Substitutions at the interface between a nanobody and a DUF4916 protein

The target was the DUF4916 domain-containing protein of Aeromicrobium piscarium: MSPSSSPKWASETVTLLSAADWRWAQDHLPILCVDVLPIATIDGQRHIGLIEREHPEGTMVWCHLGGRVWRGETIAEAIRRHLNETLSGAEVHVPDEPQPQLVMQWFPERRDGLTHSGVDPRKHAVALCFVLPVAPAACVSDGGEGLKFRWFAAGDEKRVPLWRGTDSMIDALAL

The starting binder was a 113-residue nanobody: EVQLVESGGGVVQPGGSLRLSCVASRISVSGAIMAWYRQTPGNQRDWLATIDSDDDLYYADSVKGRFTVSRDNAKNTVYLQMNSLRPEDTALYYCRDWNIDYWGQGTLVTVSS

The two are predicted to dock like this:
Amino acid sequence: MSPSSSPKWASETVTLLSAADWRWAQDHLPILCVDVLPIATIDGQRHIGLIEREHPEGTMVWCHLGGRVWRGETIAEAIRRHLNETLSGAEVHVPDEPQPQLVMQWFPERRDGLTHSGVDPRKHAVALCFVLPVAPAACVSDGGEGLKFRWFAAGDEKRVPLWRGTDSMIDALAL
Amino acid sequence: EVQLVESGGGVVQPGGSLRLSCVASRISVSGAIMAWYRQTPGNQRDWLATIDSDDDLYYADSVKGRFTVSRDNAKNTVYLQMNSLRPEDTALYYCRDWNIDYWGQGTLVTVSS
Repeated sequence: MSPSSSPKWASETVTLLSAADWRWAQDHLPILCVDVLPIATIDGQRHIGLIEREHPEGTMVWCHLGGRVWRGETIAEAIRRHLNETLSGAEVHVPDEPQPQLVMQWFPERRDGLTHSGVDPRKHAVALCFVLPVAPAACVSDGGEGLKFRWFAAGDEKRVPLWRGTDSMIDALAL
Repeated sequence: EVQLVESGGGVVQPGGSLRLSCVASRISVSGAIMAWYRQTPGNQRDWLATIDSDDDLYYADSVKGRFTVSRDNAKNTVYLQMNSLRPEDTALYYCRDWNIDYWGQGTLVTVSS
């Protein structure tokens, strides 16, 4: 793939921001994200998949999967990328034009009066939220550069610290 | 190109002090969530301290009372003042822009007895 003298839009399919531009974007724009809750049935019981993440104050919490959509990605491509980055070897069917079951917003500070919102100290994000069946044996990764992933039997997530708003997402999705 | 450049590491006796600097280029430390970590060989990076967007300060229990994080917006620099150093503080120290998950190259601190 070697574009030459073509129009700018014709030569680009997916564009990554430089670190400086990404910092600028987070500071000045709402950011489009896809947020994903993997589900599986294990021993006849529904489980929700979560990843362990660090808050800026050093505490460890469990969180949904996901992140930003790159310019030029379809929603399906963004979902697949985030799942692949987090769940090595997972087989997940993602429709070509998936529709979100929920839209959440994430703000640098808590916003009272909203049911479908959470806190992300880095940015204002608008997130398309998806529940996706994932084969449970393929999702356990102990090594590499991956985040810690764990299956929680439905309801057990209430016994661990969650990223502020992941609980609201789980409740809104009636899982 | 964004850079975070740590400096001020070196060799110091137990009980001594060092001040680490993290100079940022092409991004501003003002209003950013900036953090310090350290790493010993074969281990994960350990979080030490954070200065958040409102200048609130957070410390790991292992360094609370001995280490102080601060920033100087005019110099685009974040500092880690380390006092009462112990041999277990020997590590490679990293500065991180938490907003974009960007890491510096690190500066080595050796506390030798």

The site comprised a helical patch (Ala19, Ala20, Trp22, Arg23, Gln26), a strand-and-loop segment from Glu54 to Gly58, and loop residues Glu109, Pro121 and Arg122. The binder's CDR1 and CDR3 met the helical patch, while CDR2, Arg96, Trp98 and framework residues Tyr37 and Trp47 surrounded the segment. Numbering is sequential along each chain and follows no antibody scheme.

All structures and binding effects came from computation rather than experiment. Each trial modified the best design so far, called the template, and was compared with it.

1. S30E/N99W replaced Ser30, which grazed target Arg23, and Asn99, whose backbone hydrogen-bonded to target Gln26. The pair likely made the nanobody a far looser binder than the template. No reliable pose emerged, so the loss could not be traced to either substitution.

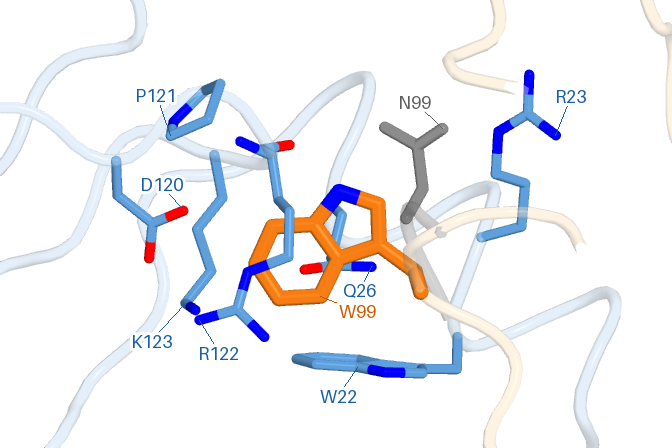
N99W laid onto the template's pose near target Arg23, Gln26 and Arg122, with the old side chain gray, the new one orange and target residues blue. These views use one predicted model apiece and draw its polar contacts as dashes; the text follows the consensus of the predictions, so the two can differ.

2. D52F/Y58A changed Asp52, which had no stable contact, and Tyr58, which lay against target Glu57. Predicted binding came out stronger, and the variant became the template. Phe52 rested on target Pro56 and Glu57, while Ala58 still reached Glu57. Exchanging a carboxylate near a glutamate for a ring able to stack on proline may have helped, although neither substitution was tested alone.

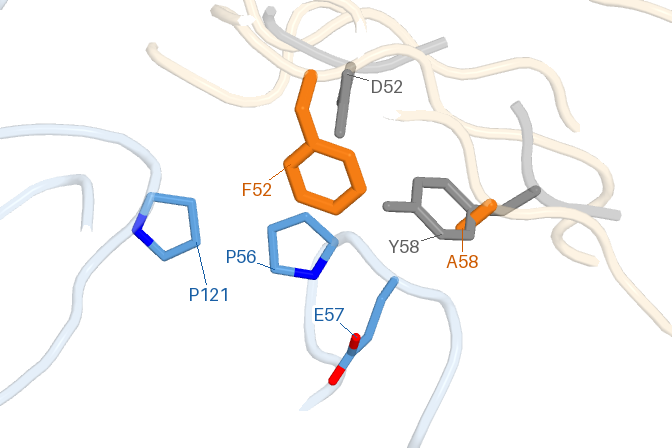
D52F/Y58A beside target Pro56, Glu57 and Pro121.

3. D54E/N99P altered binder Asp54, close to the like-charged target Glu109, and Asn99, which now touched target Arg23 and hydrogen-bonded to Gln26 and the Arg122 backbone. Modeling suggested that the binder lost much of its affinity, and it could not be placed with confidence. Proline lacks a backbone amide hydrogen and restricts loop shape, so it may have disturbed CDR3.

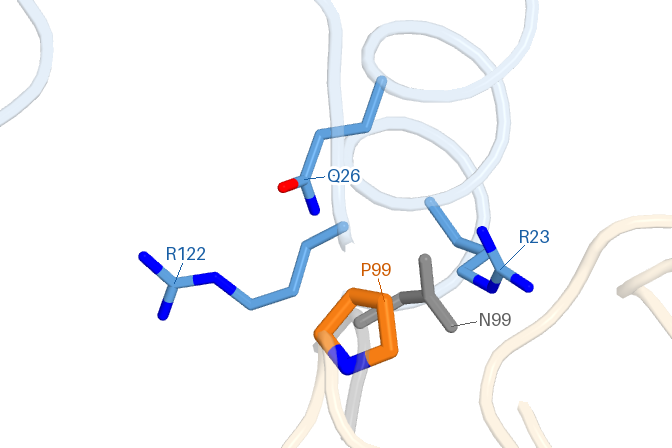
N99P beside target Arg23, Gln26 and Arg122.

4. T50L/F52H/D97Y/N99L replaced Thr50 and Phe52, both against target Pro56, along with Asp97, salt-bridged to target Arg23, and Asn99, bonded to target Gln26. In the model, the set seemed highly unfavorable to binding. It gave no dependable pose, and with both main contact areas altered, the cause remained open.

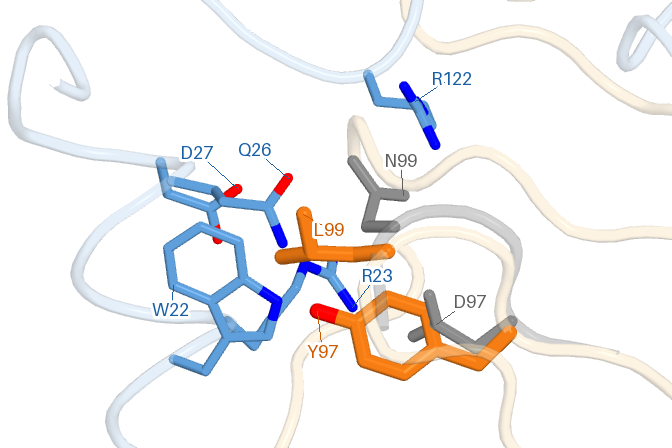
D97Y/N99L superimposed on the template's pose near target Trp22, Arg23 and Gln26.

5. S28T/A58S changed Ser28, whose backbone bonded to target Arg23, and Ala58, which touched target Glu57. With both in place, the modelled binder plausibly bound about as well, and the template was kept. Thr28 preserved the bond, as expected of a main-chain interaction. Ser58 added a hydrogen bond to the target Glu57 backbone, perhaps merely replacing one to water.

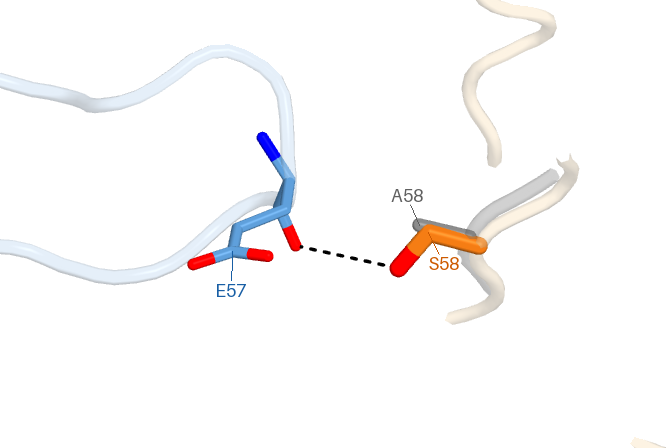
A58S beside target Glu57.

6. N99E/I100Q replaced Asn99, at target Arg23, Gln26 and Arg122, and Ile100, which sat against target Trp22 and Arg23. The pair was predicted to make a much looser binder. No trustworthy pose was found. Polar glutamine may have suited the helical surface poorly, but its effect was inseparable from that of the new charge at binder position 99.

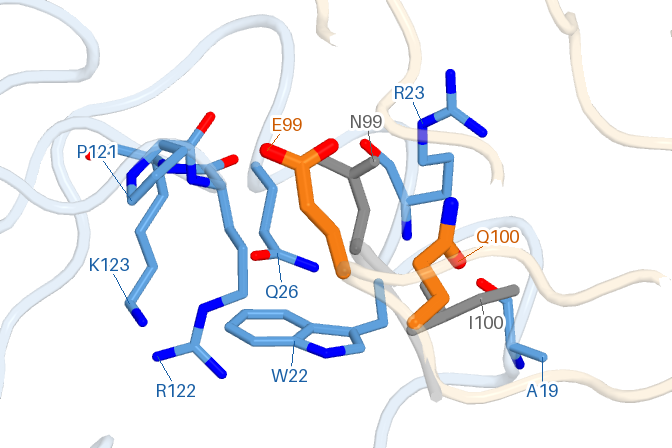
N99E/I100Q laid onto the template's pose near target Trp22, Arg23, Gln26 and Arg122.

7. D56R/I100V changed binder Asp56, which lacked a steady partner, and Ile100, on target Trp22 and Arg23. Computed binding came out stronger, and both substitutions were carried forward. Arg56 formed a salt bridge with target Glu57, and Val100 settled against target Ala19 and Arg23. Binder Ser30 gained a backbone bond to Arg23 and Tyr102 met Ala19, although Asp97 lost its salt bridge and Ala58 its contact. Charge complementarity, a closer fit at the helix, or both could have contributed.

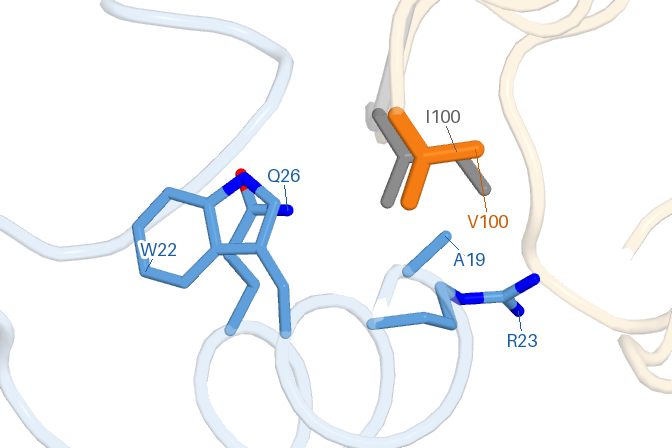
I100V beside target Ala19, Trp22 and Arg23.

8. S28T/A58S was applied to the new template, where Ser28 still bonded to target Arg23 but Ala58 had no stable contact. Modeling suggested that the binder retained about the same affinity, and the template stood. Thr28 kept the backbone bond and Ser58 only brushed target Glu57, consistent with both positions tolerating small changes.

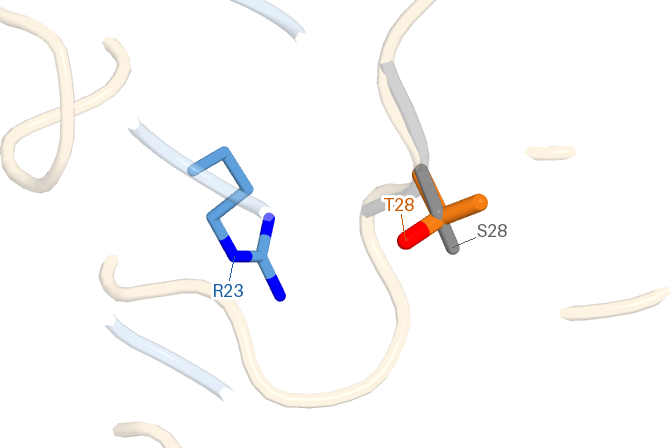
S28T beside target Arg23.

9. A32V/D54Q/D97E/Y102R altered Ala32 and Asp97, both marginal to target Arg23, binder Asp54 near target Glu109, and Tyr102 on target Ala19. The combination seemed strongly unfavorable to predicted binding. Val32 pressed against Arg23, whereas Gln54, Glu97 and Arg102 scarcely reached their partners. Crowding at binder position 32 or lost aromatic cover of Ala19 may have outweighed any relief of charge repulsion.

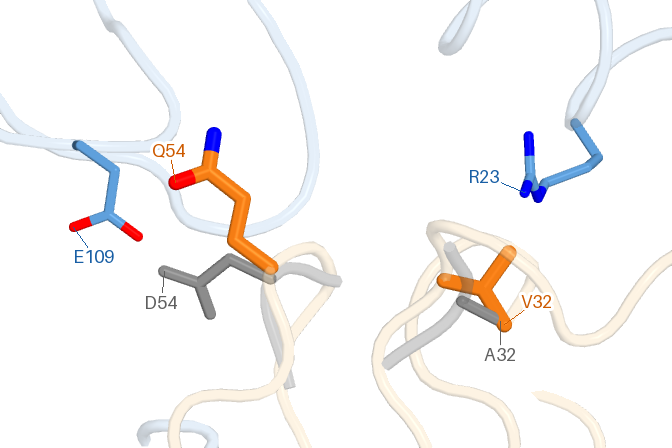
A32V/D54Q with target Arg23 and Glu109.

10. S28T/M34K/D54E/D101N changed Ser28, bonded to target Arg23, binder Asp54, near target Glu109, and Met34 and Asp101, neither in steady contact. With these in place, the modelled binder plausibly bound better, and it became the template. The contacts did not explain the gain: Thr28 kept the same bond, binder Glu54 still faced a like charge, and Lys34 and Asn101 found no stable partner on the target.

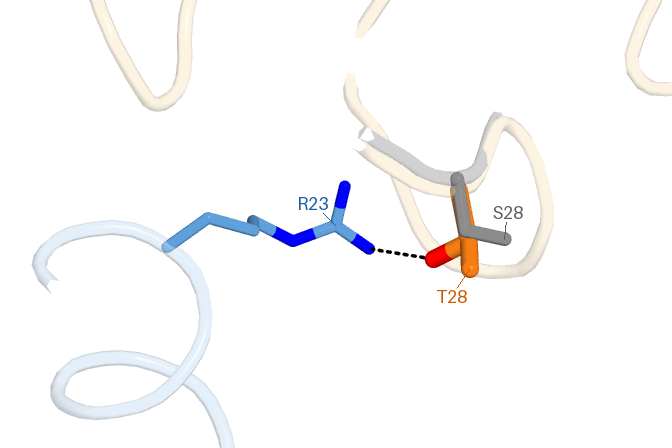
S28T with target Arg23.

11. T50S/N99T replaced Thr50, which lay on target Pro56 and bonded to its backbone, and Asn99, at target Arg23 and Gln26. The pair likely made the binder looser than the template. Ser50 kept the hydrogen bond but lost the packing, while Thr99 reproduced the asparagine's contacts. The missing methyl group at position 50 offered one explanation, though a cost at position 99 could not be excluded.

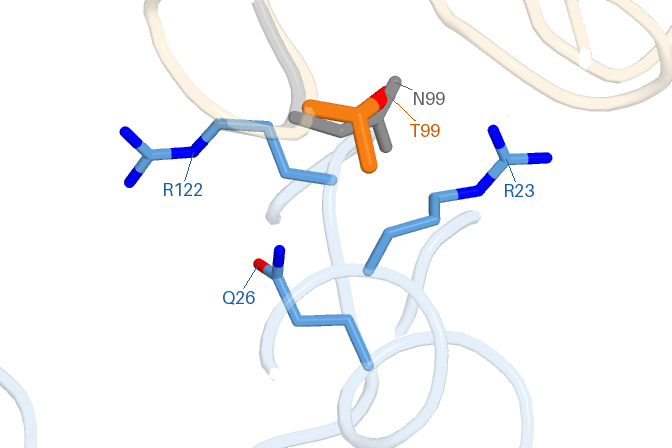
N99T beside target Arg23, Gln26 and Arg122.

12. R26Y/E54K changed binder Arg26, which skimmed target Ala20, and binder Glu54, near target Glu109. Predicted binding came out about equal to that of the template, which was retained. Tyr26 remained peripheral, and Lys54 lay against Glu109 and formed a salt bridge. The ion pair may have gained little over leaving both charges in water.

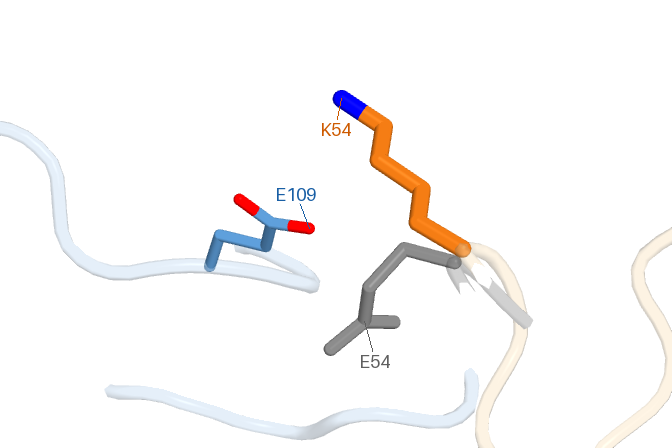
Binder E54K beside target Glu109.

13. A32G/F52W replaced Ala32, at the fringe of target Arg23, and Phe52, which covered target Pro56, Glu57 and Pro121. Modeling suggested that the binder lost affinity. Trp52 no longer reached Pro121, Gly32 stayed marginal, and binder Lys34 approached the similarly charged Arg23. The larger ring may have fitted the prolines less well, or glycine may have loosened CDR1.

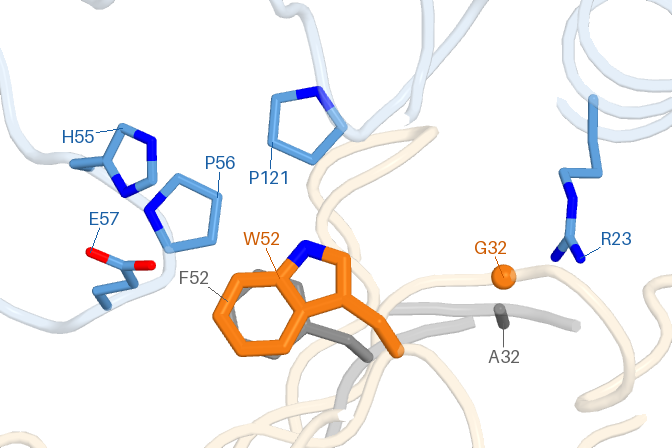
A32G/F52W with target Arg23, Pro56, Glu57 and Pro121.

14. A32F/V100Q changed Ala32, which hardly met target Arg23, and Val100, seated on target Ala19 and Arg23. The pair seemed very unfavorable to computed binding. Phe32 leaned on Arg23, and Gln100 kept the valine's partners while bonding to the Ala19 backbone. However, binder Val2 and Ile27 lost target Ala20, and Tyr102 lost Ala19, suggesting that added bulk displaced neighboring residues from the helix.

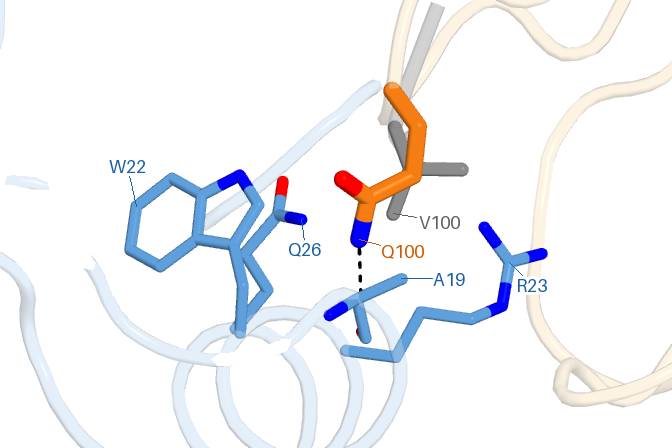
V100Q beside target Ala19, Trp22 and Arg23.

15. I27Y/E54N replaced Ile27, against target Ala20 and Arg23, and binder Glu54, near target Glu109. With both in place, the modelled binder plausibly bound worse. Tyr27 kept the same partners, Asn54 hydrogen-bonded to Glu109, and binder Asn99 gained hydrogen bonds, but Thr28 lost its backbone bond to Arg23. The bulkier tyrosine may have shifted CDR1.

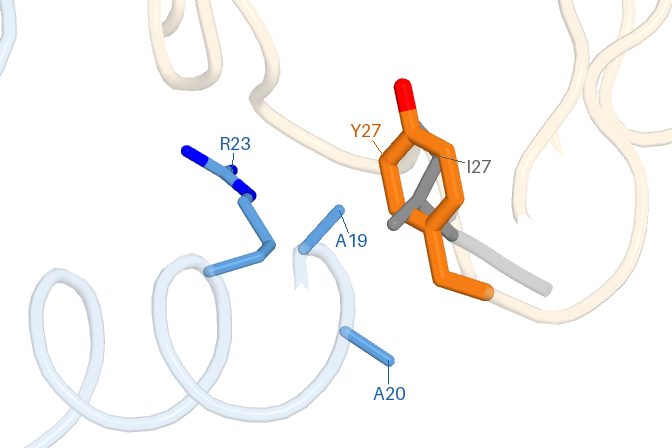
I27Y beside target Ala19, Ala20 and Arg23.

16. F52D/E54D/R56K/V100I altered Phe52 on the target prolines, binder Glu54 near target Glu109, Arg56 paired with target Glu57, and Val100 on the helix. The set was predicted to make a far looser binder. Asp52 brought a negative charge near Glu57, Asp54 still faced Glu109, and Lys56 formed no salt bridge. Ile100 reached target Trp22, but binder Tyr102 left target Ala19. Lost ring packing and poorer charge pairing around Glu57 probably contributed.

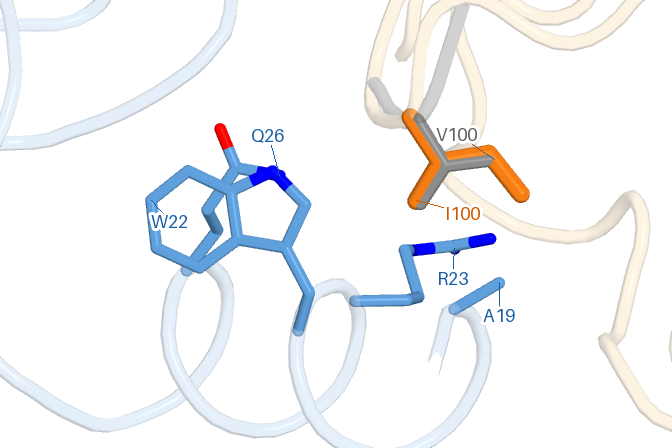
V100I beside target Ala19, Trp22 and Arg23.

The best design overall arose in trial 10, carried S28T/M34K/D52F/D54E/D56R/Y58A/I100V/D101N, and was predicted to bind far better than the start, with a confidently modelled interface: EVQLVESGGGVVQPGGSLRLSCVASRITVSGAIKAWYRQTPGNQRDWLATIFSEDRLAYADSVKGRFTVSRDNAKNTVYLQMNSLRPEDTALYYCRDWNVNYWGQGTLVTVSS

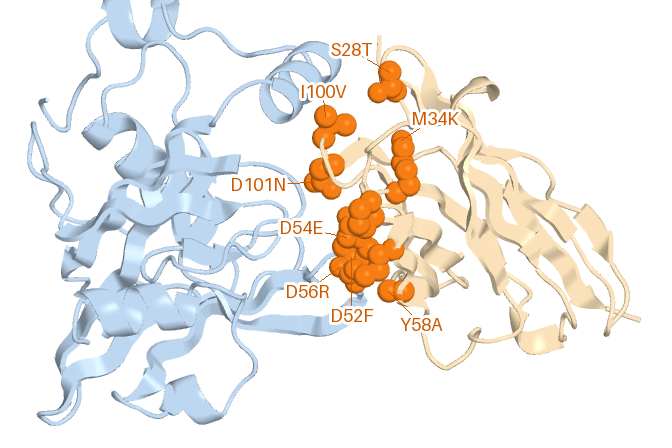
The final complex, with the target pale blue, the binder pale orange and side chains that differ from the start as orange spheres.

At the target's Glu54 to Gly58 segment, the predictions favored a binder with a phenyl ring at position 52 against target Pro56 and Pro121, an arginine at 56 to pair with target Glu57, and a threonine at 50 offering both a hydroxyl and a methyl group. Binder Tyr37, Trp47, Arg96 and Trp98 also held this segment, and Ile33 met target Pro121 and Arg122, but none was varied.

At the helix, they favored aliphatic binder residues Ile27 and Val100, aromatic Tyr102, small Ala32, and backbone bonds from positions 28 and 30 to target Arg23 and from Asn99 to target Gln26. Binder position 58 accepted alanine or serine, and position 54 accepted either charge.

The predictions argued against replacing binder Asn99 or Ala32, and against glutamine at 100, tyrosine at 27 or an acid at 52, although each preference was inferred from combined substitutions. A new hydrogen bond or salt bridge did not guarantee better predicted binding, particularly when existing contacts with the helix were lost.